The target was a DUF7344 domain-containing protein from Haloarcula sp. Atlit-47R.

Target sequence: MIERLNDSEYYRILSSDRRRTTLEVLTEQTDPVELESLAREVATRENDGDAVTEEIVNQVACTLHHIHLPKMADFGVVDYHANATRIESYS

Starting antibody Fv, with heavy (HC) and light (LC) chains each numbered sequentially: VH: EVQLVESGGGVVQPGRSLRLSCAASEFTFSDYDMHWVRQAPGKGLEWVALIFADGSFKYYADSVKGRFTISRDNSKNTLYLQMNSLRAEDTAVYYCARLVMYRRRRNKESDVWGQGTTVTVSS VL: EIVMTQSPAFMSATPGDKVNISCKASQDLGDDLNWYQQKPGEAAIFIIQEADILLPGISPRFSGSGYGTDFTLTINNIESEDAAYYFCLQYNLSSYTFGGGTKVEIK

Here is the predicted structure of the unmutated complex.
Amino acid sequence: MIERLNDSEYYRILSSDRRRTTLEVLTEQTDPVELESLAREVATRENDGDAVTEEIVNQVACTLHHIHLPKMADFGVVDYHANATRIESYS
Amino acid sequence: EVQLVESGGGVVQPGRSLRLSCAASEFTFSDYDMHWVRQAPGKGLEWVALIFADGSFKYYADSVKGRFTISRDNSKNTLYLQMNSLRAEDTAVYYCARLVMYRRRRNKESDVWGQGTTVTVSS
Amino acid sequence: EIVMTQSPAFMSATPGDKVNISCKASQDLGDDLNWYQQKPGEAAIFIIQEADILLPGISPRFSGSGYGTDFTLTINNIESEDAAYYFCLQYNLSSYTFGGGTKVEIK
Repeated sequence: MIERLNDSEYYRILSSDRRRTTLEVLTEQTDPVELESLAREVATRENDGDAVTEEIVNQVACTLHHIHLPKMADFGVVDYHANATRIESYS
Repeated sequence: EVQLVESGGGVVQPGRSLRLSCAASEFTFSDYDMHWVRQAPGKGLEWVALIFADGSFKYYADSVKGRFTISRDNSKNTLYLQMNSLRAEDTAVYYCARLVMYRRRRNKESDVWGQGTTVTVSS
Repeated sequence: EIVMTQSPAFMSATPGDKVNISCKASQDLGDDLNWYQQKPGEAAIFIIQEADILLPGISPRFSGSGYGTDFTLTINNIESEDAAYYFCLQYNLSSYTFGGGTKVEIK
């Protein structure tokens, strides 16, 4: 799944706690994954598994959409279809 | 060429409403998130609102939340900003913009800004 | 809401100078900060992403540094065409915030 990353790129992708959590969630799910469901699962894990508000889910979704998923896609970790808000695990 | 053209600005009294429009051309409007950004006279830029490409998500700066509504009509390639309960501090040039926060390596497209439309709120 | 404080608000430089523009955040942003250049009457140009990544087509005279709350845009060997407003933008939270801007003039 992350087979094309060199050590430096690997650490850069994993430097964000949110990106680490996102990768964990994606390895556990079946393609394709929708942004909202990914954001909800990431937000829930960031809150120690407890329920989260919709506002928090939306905040997570916004950062995943604009930053994290595009960055992970640049490094070949995912294929992010931004206009459809859909993620595929790239391999 | 890719263009964004704003309209609907004007002079209004506090408490009134205006609706701004932004016509997009020469790109597939429905593929892109869109933003409104404003600049008060002699001040820096202030982000106002965003809307996802399909209209499914909208987000607002705290300074306008509850008063402004962003919307889009992808069949008309048009972005809107409904501004209610206007205040003197809303006085600015309002820009429609196609922005990215992280530009991917494969993305050769520049951000696109309109020329702006002026809103003046005064008694 | 995150407050972004950008300084100086204005500076004048001579061609060949090294110029530093500061952007400070009220909260830890990690590296979620962009820099933009805006010349009068023109659209803003995206120059630095993620605090220190120079975008393709941007002169290598520009560089960015910083992490957390303190960020710097550096222009080495400044040239007359660099006269512009420079803005930082934070995007760590769902509300995006520009710095107040720095107007750079070249003598």

All structures and outcomes here were predicted rather than measured, and real binding may differ.

The first candidate combined HC p.Met101Leu with LC p.Tyr91Trp and was expected to leave affinity about unchanged. Old and new side chains alike rested against the target, HC position 101 on its His66 and LC position 91 on its Ile67. New light-chain bonds to target Arg18, Arg19 and His68 brought no net benefit, and the starting design was kept.

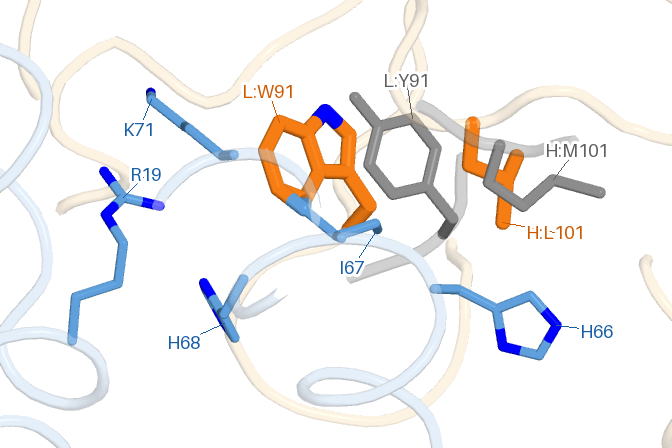
LC p.Tyr91Trp and HC p.Met101Leu near target His66 and Ile67, with old side chains gray, new ones orange and target residues blue. Throughout, dashed lines are the polar contacts of just the one model drawn; the text counts only contacts that most of the models share.

Together, HC p.Tyr59Leu and HC p.Tyr102Arg were predicted to diminish binding. In CDR-H3, HC Tyr102 had covered target Ile67, Pro70, Lys71 and Asp74, hydrogen bonding to the last. Arginine formed a salt bridge with that aspartate but covered less of the helix, and LC Glu50 lost its bridge to target Lys71. HC Leu59 gained contact with target Cys62, apparently too little to compensate.

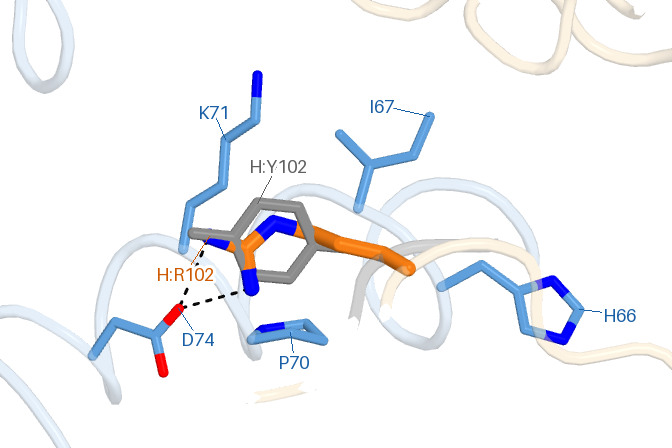
HC p.Tyr102Arg beside target Ile67, Pro70, Lys71 and Asp74.

The pairing of HC p.Arg104Val with LC p.Ser94Tyr was computed to be unfavorable. Valine still touched target Pro70 and Asp74 but gave up arginine's salt bridge to the latter and its contact with target Ala73. The tyrosine leaned on target Gln59, which serine had only grazed. Either mutation could have been responsible.

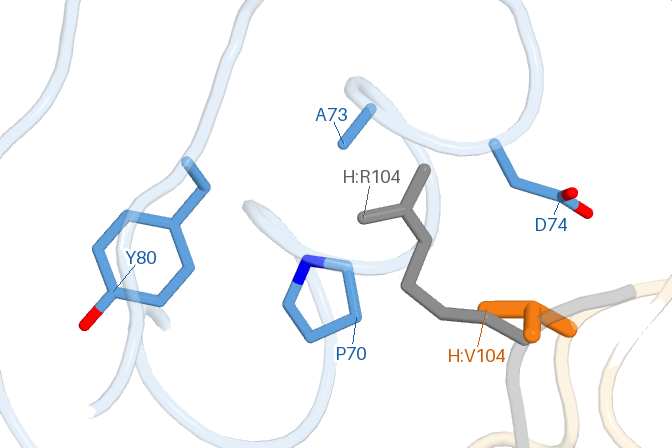
HC p.Arg104Val near target Pro70, Ala73 and Asp74.

A candidate carrying HC p.Asp31Tyr and LC p.Glu50Trp was expected to reduce affinity. Both mutations traded a polar interaction for aromatic packing: HC position 31 lost its hydrogen bond to target Asn83, and LC position 50 its salt bridge to target Lys71. Although tryptophan spread across target Pro70, Lys71 and Asp74, the acidic side chains may have suited these polar partners better.

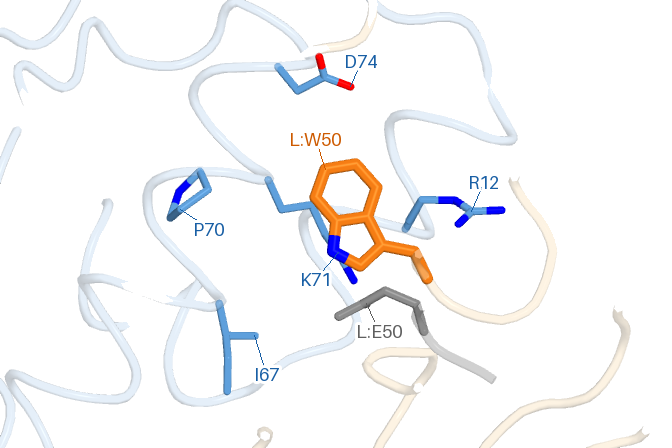
LC p.Glu50Trp with target Arg12, Pro70, Lys71 and Asp74.

Next came HC p.Asp54Asn and HC p.Arg104Asp, which were predicted to boost binding. In CDR-H2, HC Asn54 hydrogen bonded to the backbone of target Asn83, whereas aspartate had lacked a stable partner; an amide can donate a hydrogen bond, which a carboxylate cannot. HC Ala53 and HC Tyr59 also gained contacts. These gains plausibly outweighed events at HC position 104, where a salt bridge to target Asp74 became a meeting of like charges. Both mutations were carried forward in the best design so far.

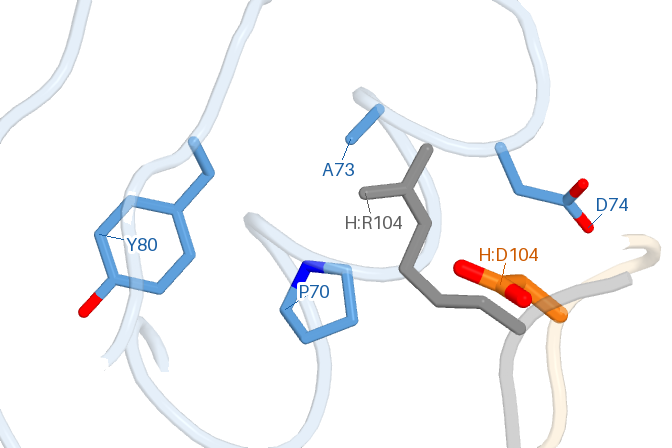
HC p.Arg104Asp near target Pro70, Ala73 and Asp74.

On this new background, HC p.Ser56Lys with LC p.Ser94Asn was computed to be strongly unfavorable. Lysine found no lasting partner where serine had brushed target Thr85. LC Asn94 kept contact with target Gln59 but lost Cys62, and HC Ala53 left target Asn83. These modest changes did not fully explain so large a drop.

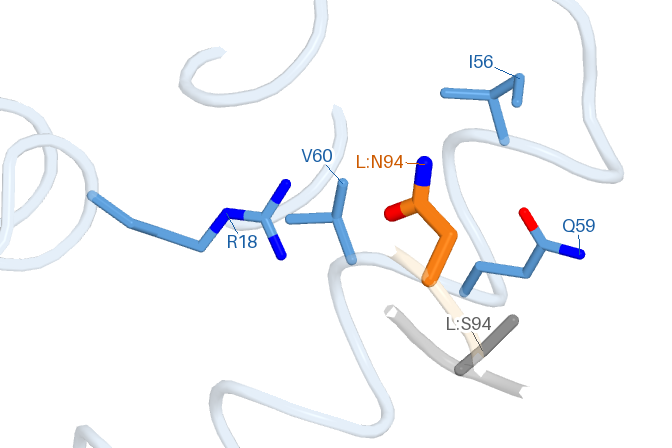
LC p.Ser94Asn near target Gln59 and Val60, with the old binder overlaid on the new pose.

Introducing HC p.Asp31Glu and HC p.Tyr59Leu was expected to reduce affinity. Glutamate preserved the charge but lost the hydrogen bond to target Asn83, suggesting that length mattered. HC Tyr59 had hydrogen bonded to the backbone of target Asn58 and Cys62. Leucine, lacking a hydroxyl, offered only packing against target Gln59 and Cys62.

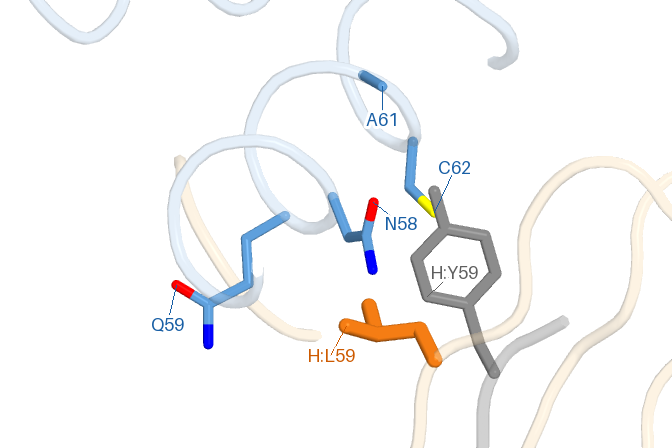
HC p.Tyr59Leu beside target Asn58, Gln59 and Cys62.

HC p.Asp31Trp and HC p.Phe52Lys were jointly predicted to diminish binding sharply. The complex could not be modelled reliably, so the new contacts were unknown. Previously, HC Asp31 had bonded to target Asn83, while HC Phe52 lay against target Leu35, His65 and Thr85. A charge in that partly hydrophobic site may have been costly, as may tryptophan's bulk.

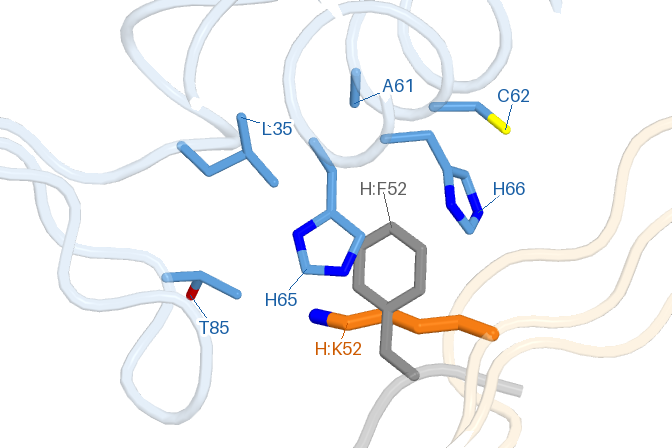
HC p.Phe52Lys with target Leu35, His65 and Thr85.

The candidate with HC p.Asp33Gln and HC p.Tyr102Val was computed to be unfavorable. Glutamine retained the hydrogen bonds to target His65 and His66. Valine, however, reached only target His66, surrendering tyrosine's packing on target Pro70, Lys71 and Asp74 along with its hydrogen bond. That made the missing ring the likelier cause, although it was not tested alone.

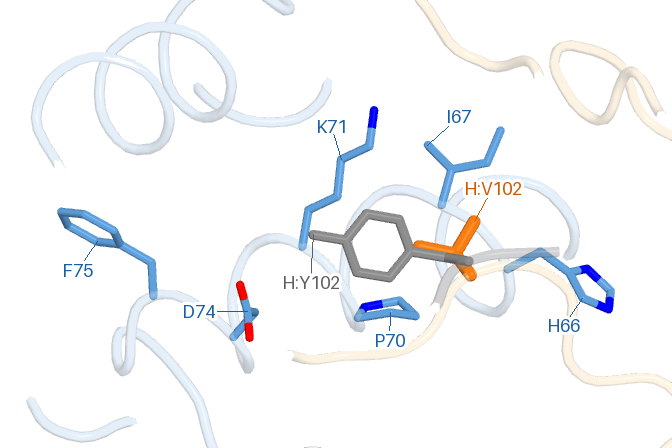
HC p.Tyr102Val near target His66, Pro70, Lys71 and Asp74.

Combining HC p.Tyr59Pro with LC p.Asp32Thr was expected to reduce affinity. Proline touched target Cys62 but could not reproduce tyrosine's bonds to the target backbone or its packing on target Asn58. Threonine lost even aspartate's faint contact with target Ile67.

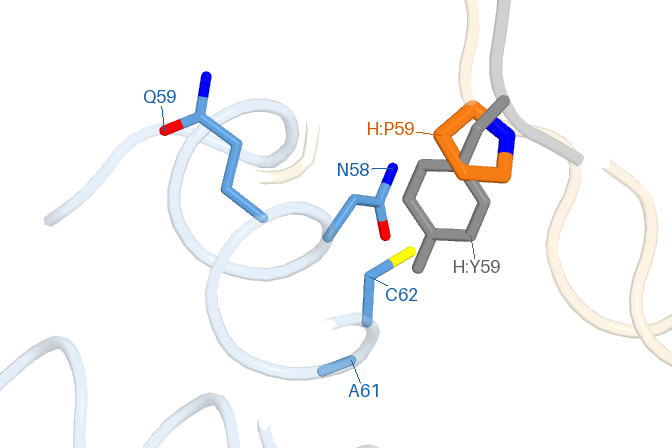
HC p.Tyr59Pro beside target Asn58 and Cys62.

Two CDR-H2 mutations, HC p.Ala53Leu and HC p.Ser56Asn, were predicted to diminish binding. Leucine reached target Ala82 as well as Asn83, but HC Asp31 lost its hydrogen bond to the latter, perhaps through crowding. The new asparagine gave up serine's slight contact with target Thr85.

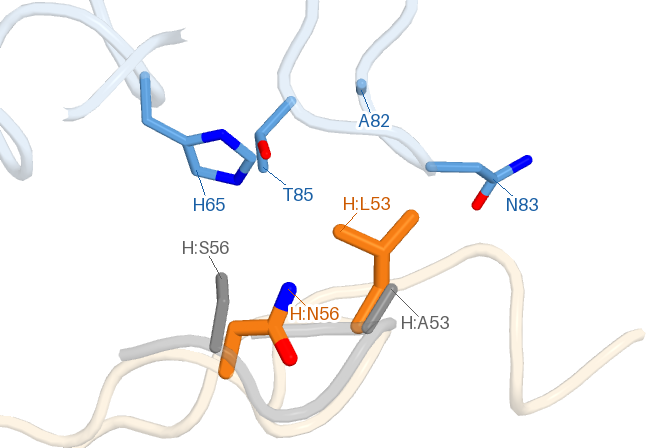
HC p.Ala53Leu and HC p.Ser56Asn near target Ala82, Asn83 and Thr85.

HC p.Arg103Asn together with LC p.Asp32Asn was expected to enhance affinity. HC position 103 had no consistent target contact before or after. In CDR-L1, LC Asn32 settled against target Ile67, which aspartate had scarcely reached. A neutral amide is probably easier than a charge to place beside a hydrocarbon side chain, though the benefit could not be assigned to one mutation. This candidate became the best design so far.

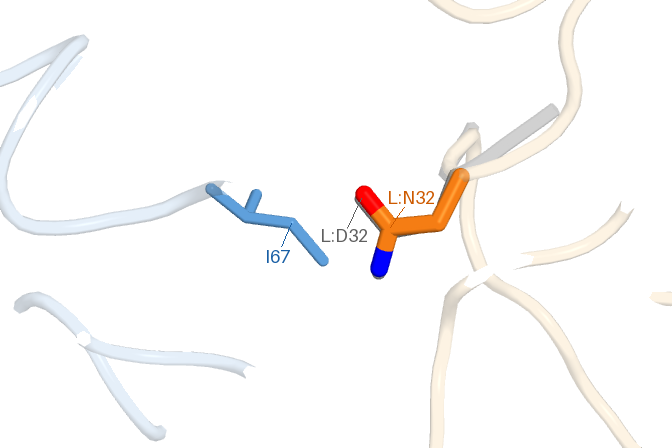
LC p.Asp32Asn beside target Ile67.

Against that design, HC p.Arg105Ile with LC p.Ser94Arg was computed to be highly unfavorable. HC Arg105 had formed salt bridges with target Glu9 and Asp74, hydrogen bonded to the latter and lain against target Phe75. Isoleucine kept only a glancing contact with that aspartate. LC Arg94 meanwhile lost target Cys62, so two parts of the interface were disturbed at once.

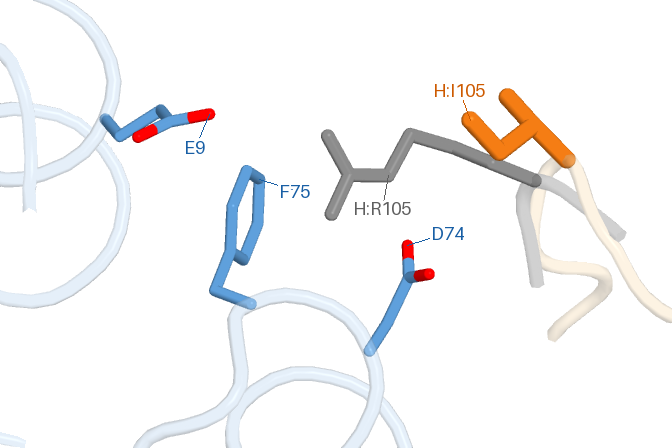
HC p.Arg105Ile with target Glu9, Asp74 and Phe75.

A candidate bearing HC p.Asp33Thr and HC p.Asn54His was predicted to diminish binding greatly. No dependable arrangement of the complex emerged. HC Asp33 had bonded to target His65 and His66, whereas HC Asn54 at this stage only skimmed target Asn83, Ala84 and Thr85. Threonine may have been unable to engage both histidines, but an effect of HC His54 could not be excluded.

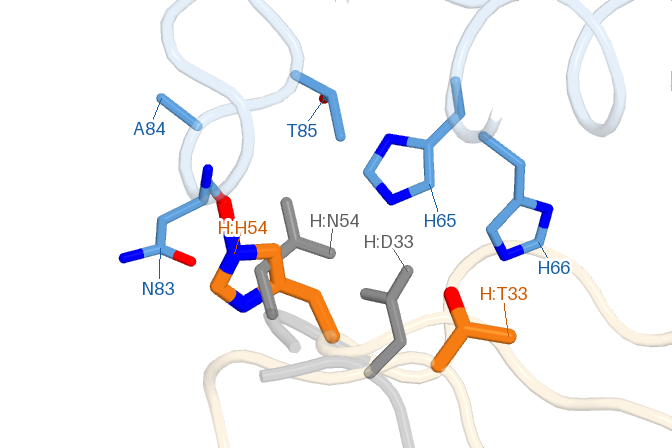
HC p.Asp33Thr and HC p.Asn54His with target His65, His66, Asn83 and Thr85.

HC p.Asn107Ser plus LC p.Tyr91Trp was expected to reduce affinity. Neither residue at HC position 107 engaged the target steadily, and tryptophan met target Ile67 as tyrosine had. The cost may have been indirect, since HC Phe57 shifted off target Glu36 and Ala61, and HC Tyr59 lost its bond to the backbone of target Asn58.

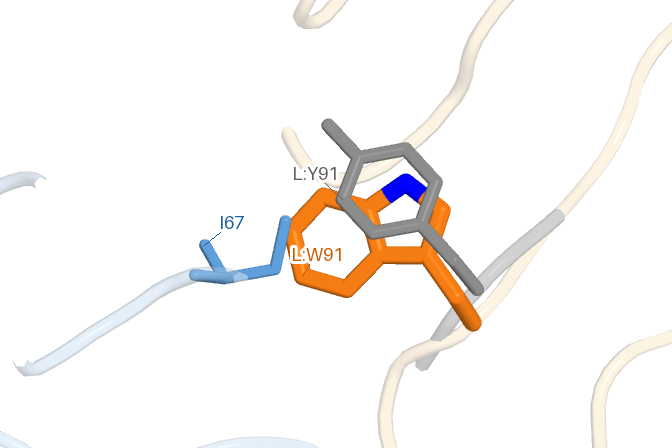
LC p.Tyr91Trp beside target Ile67.

The light-chain mutations LC p.Asp31Glu and LC p.Ser94Val were computed to be favorable. Glutamate, one methylene longer, formed a salt bridge with target Lys71, which aspartate had hardly touched. Valine dropped serine's contact with target Gln59 but stayed on Cys62, a plausible partner for a small hydrophobic group, and HC Phe52 joined it there. Both mutations entered the best design so far.

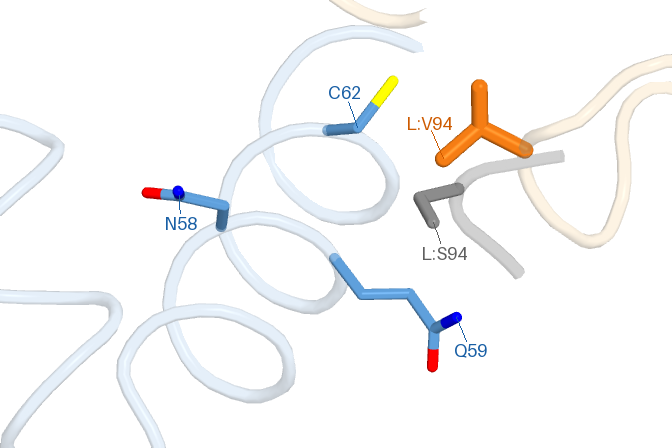
LC p.Ser94Val near target Gln59 and Cys62.

The reversion HC p.Asp104Arg, made with LC p.Leu55Gln, was predicted to leave binding essentially unchanged and was not kept. Arginine replaced the like-charge encounter with a salt bridge to target Asp74, but HC Arg105 lost its own bridge there. The two arginines seemed to compete for one carboxylate. LC position 55 had no stable target contact in either form.

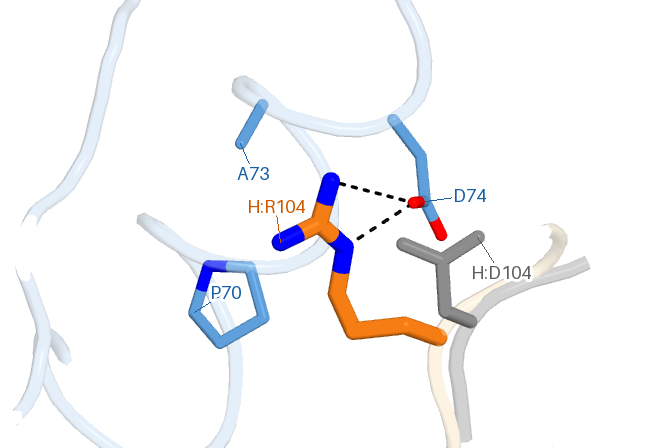
HC p.Asp104Arg near target Pro70, Ala73 and Asp74.

When paired with LC p.Tyr91Trp, HC p.Asp104Arg was expected to reduce affinity substantially. Here arginine touched target Asp74 without a salt bridge. Tryptophan remained on target Ile67, but LC Asn32 lost that contact, and HC Asp33 and HC Ala53 lost their packing on target His65 and Asn83, respectively. Each mutation had appeared in a neutral candidate, which suggested that their effects depended on context.

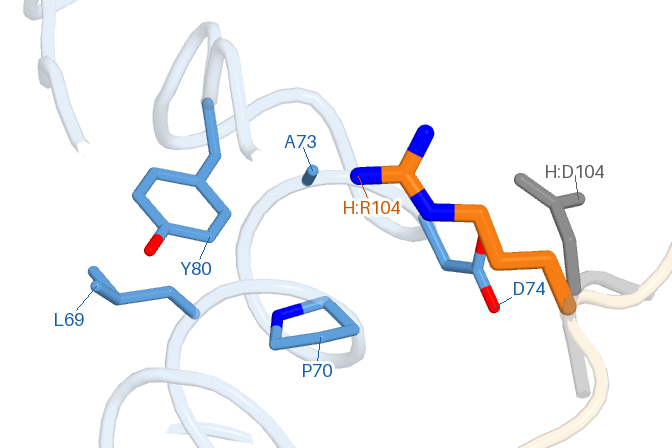
HC p.Asp104Arg with target Pro70, Asp74 and Tyr80.

The best design overall carried HC p.Asp54Asn, HC p.Arg103Asn, HC p.Arg104Asp, LC p.Asp31Glu, LC p.Asp32Asn and LC p.Ser94Val. Its interface was modelled with confidence, and the mutations together were predicted to boost binding greatly over the start.

Final sequence: VH: EVQLVESGGGVVQPGRSLRLSCAASEFTFSDYDMHWVRQAPGKGLEWVALIFANGSFKYYADSVKGRFTISRDNSKNTLYLQMNSLRAEDTAVYYCARLVMYNDRRNKESDVWGQGTTVTVSS VL: EIVMTQSPAFMSATPGDKVNISCKASQDLGENLNWYQQKPGEAAIFIIQEADILLPGISPRFSGSGYGTDFTLTINNIESEDAAYYFCLQYNLVSYTFGGGTKVEIK

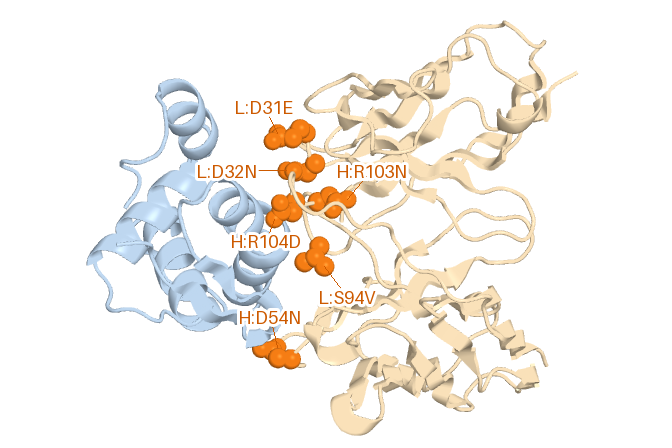
The final complex, with the target pale blue, the binder pale orange and side chains that differ from the start as orange spheres.

Because mutations came in pairs, preferences at single positions remained inferences. The predictions favored a hydrogen-bonding aspartate at HC position 33 facing target His65 and His66, with aromatic packing from HC Phe52 and the ring and hydroxyl of HC Tyr59 along target Asn58 and Cys62. Around target Asp74, they favored HC Tyr102 and the positive charge of HC Arg105, while a second arginine at HC position 104 brought no gain. Near target Asn83 and Thr85, the preferred residues were compact: HC Asp31, HC Ala53 and HC Asn54. On the light chain, the predictions favored glutamates at positions 31 and 50 for target Lys71, LC Asn32 and LC Tyr91 against target Ile67, and a small hydrophobic residue at LC position 94 against target Cys62. They disfavored candidates that removed the aromatic rings at HC positions 52, 59 or 102, lost HC Arg105, enlarged HC positions 31 or 53, or put larger polar side chains at LC position 94.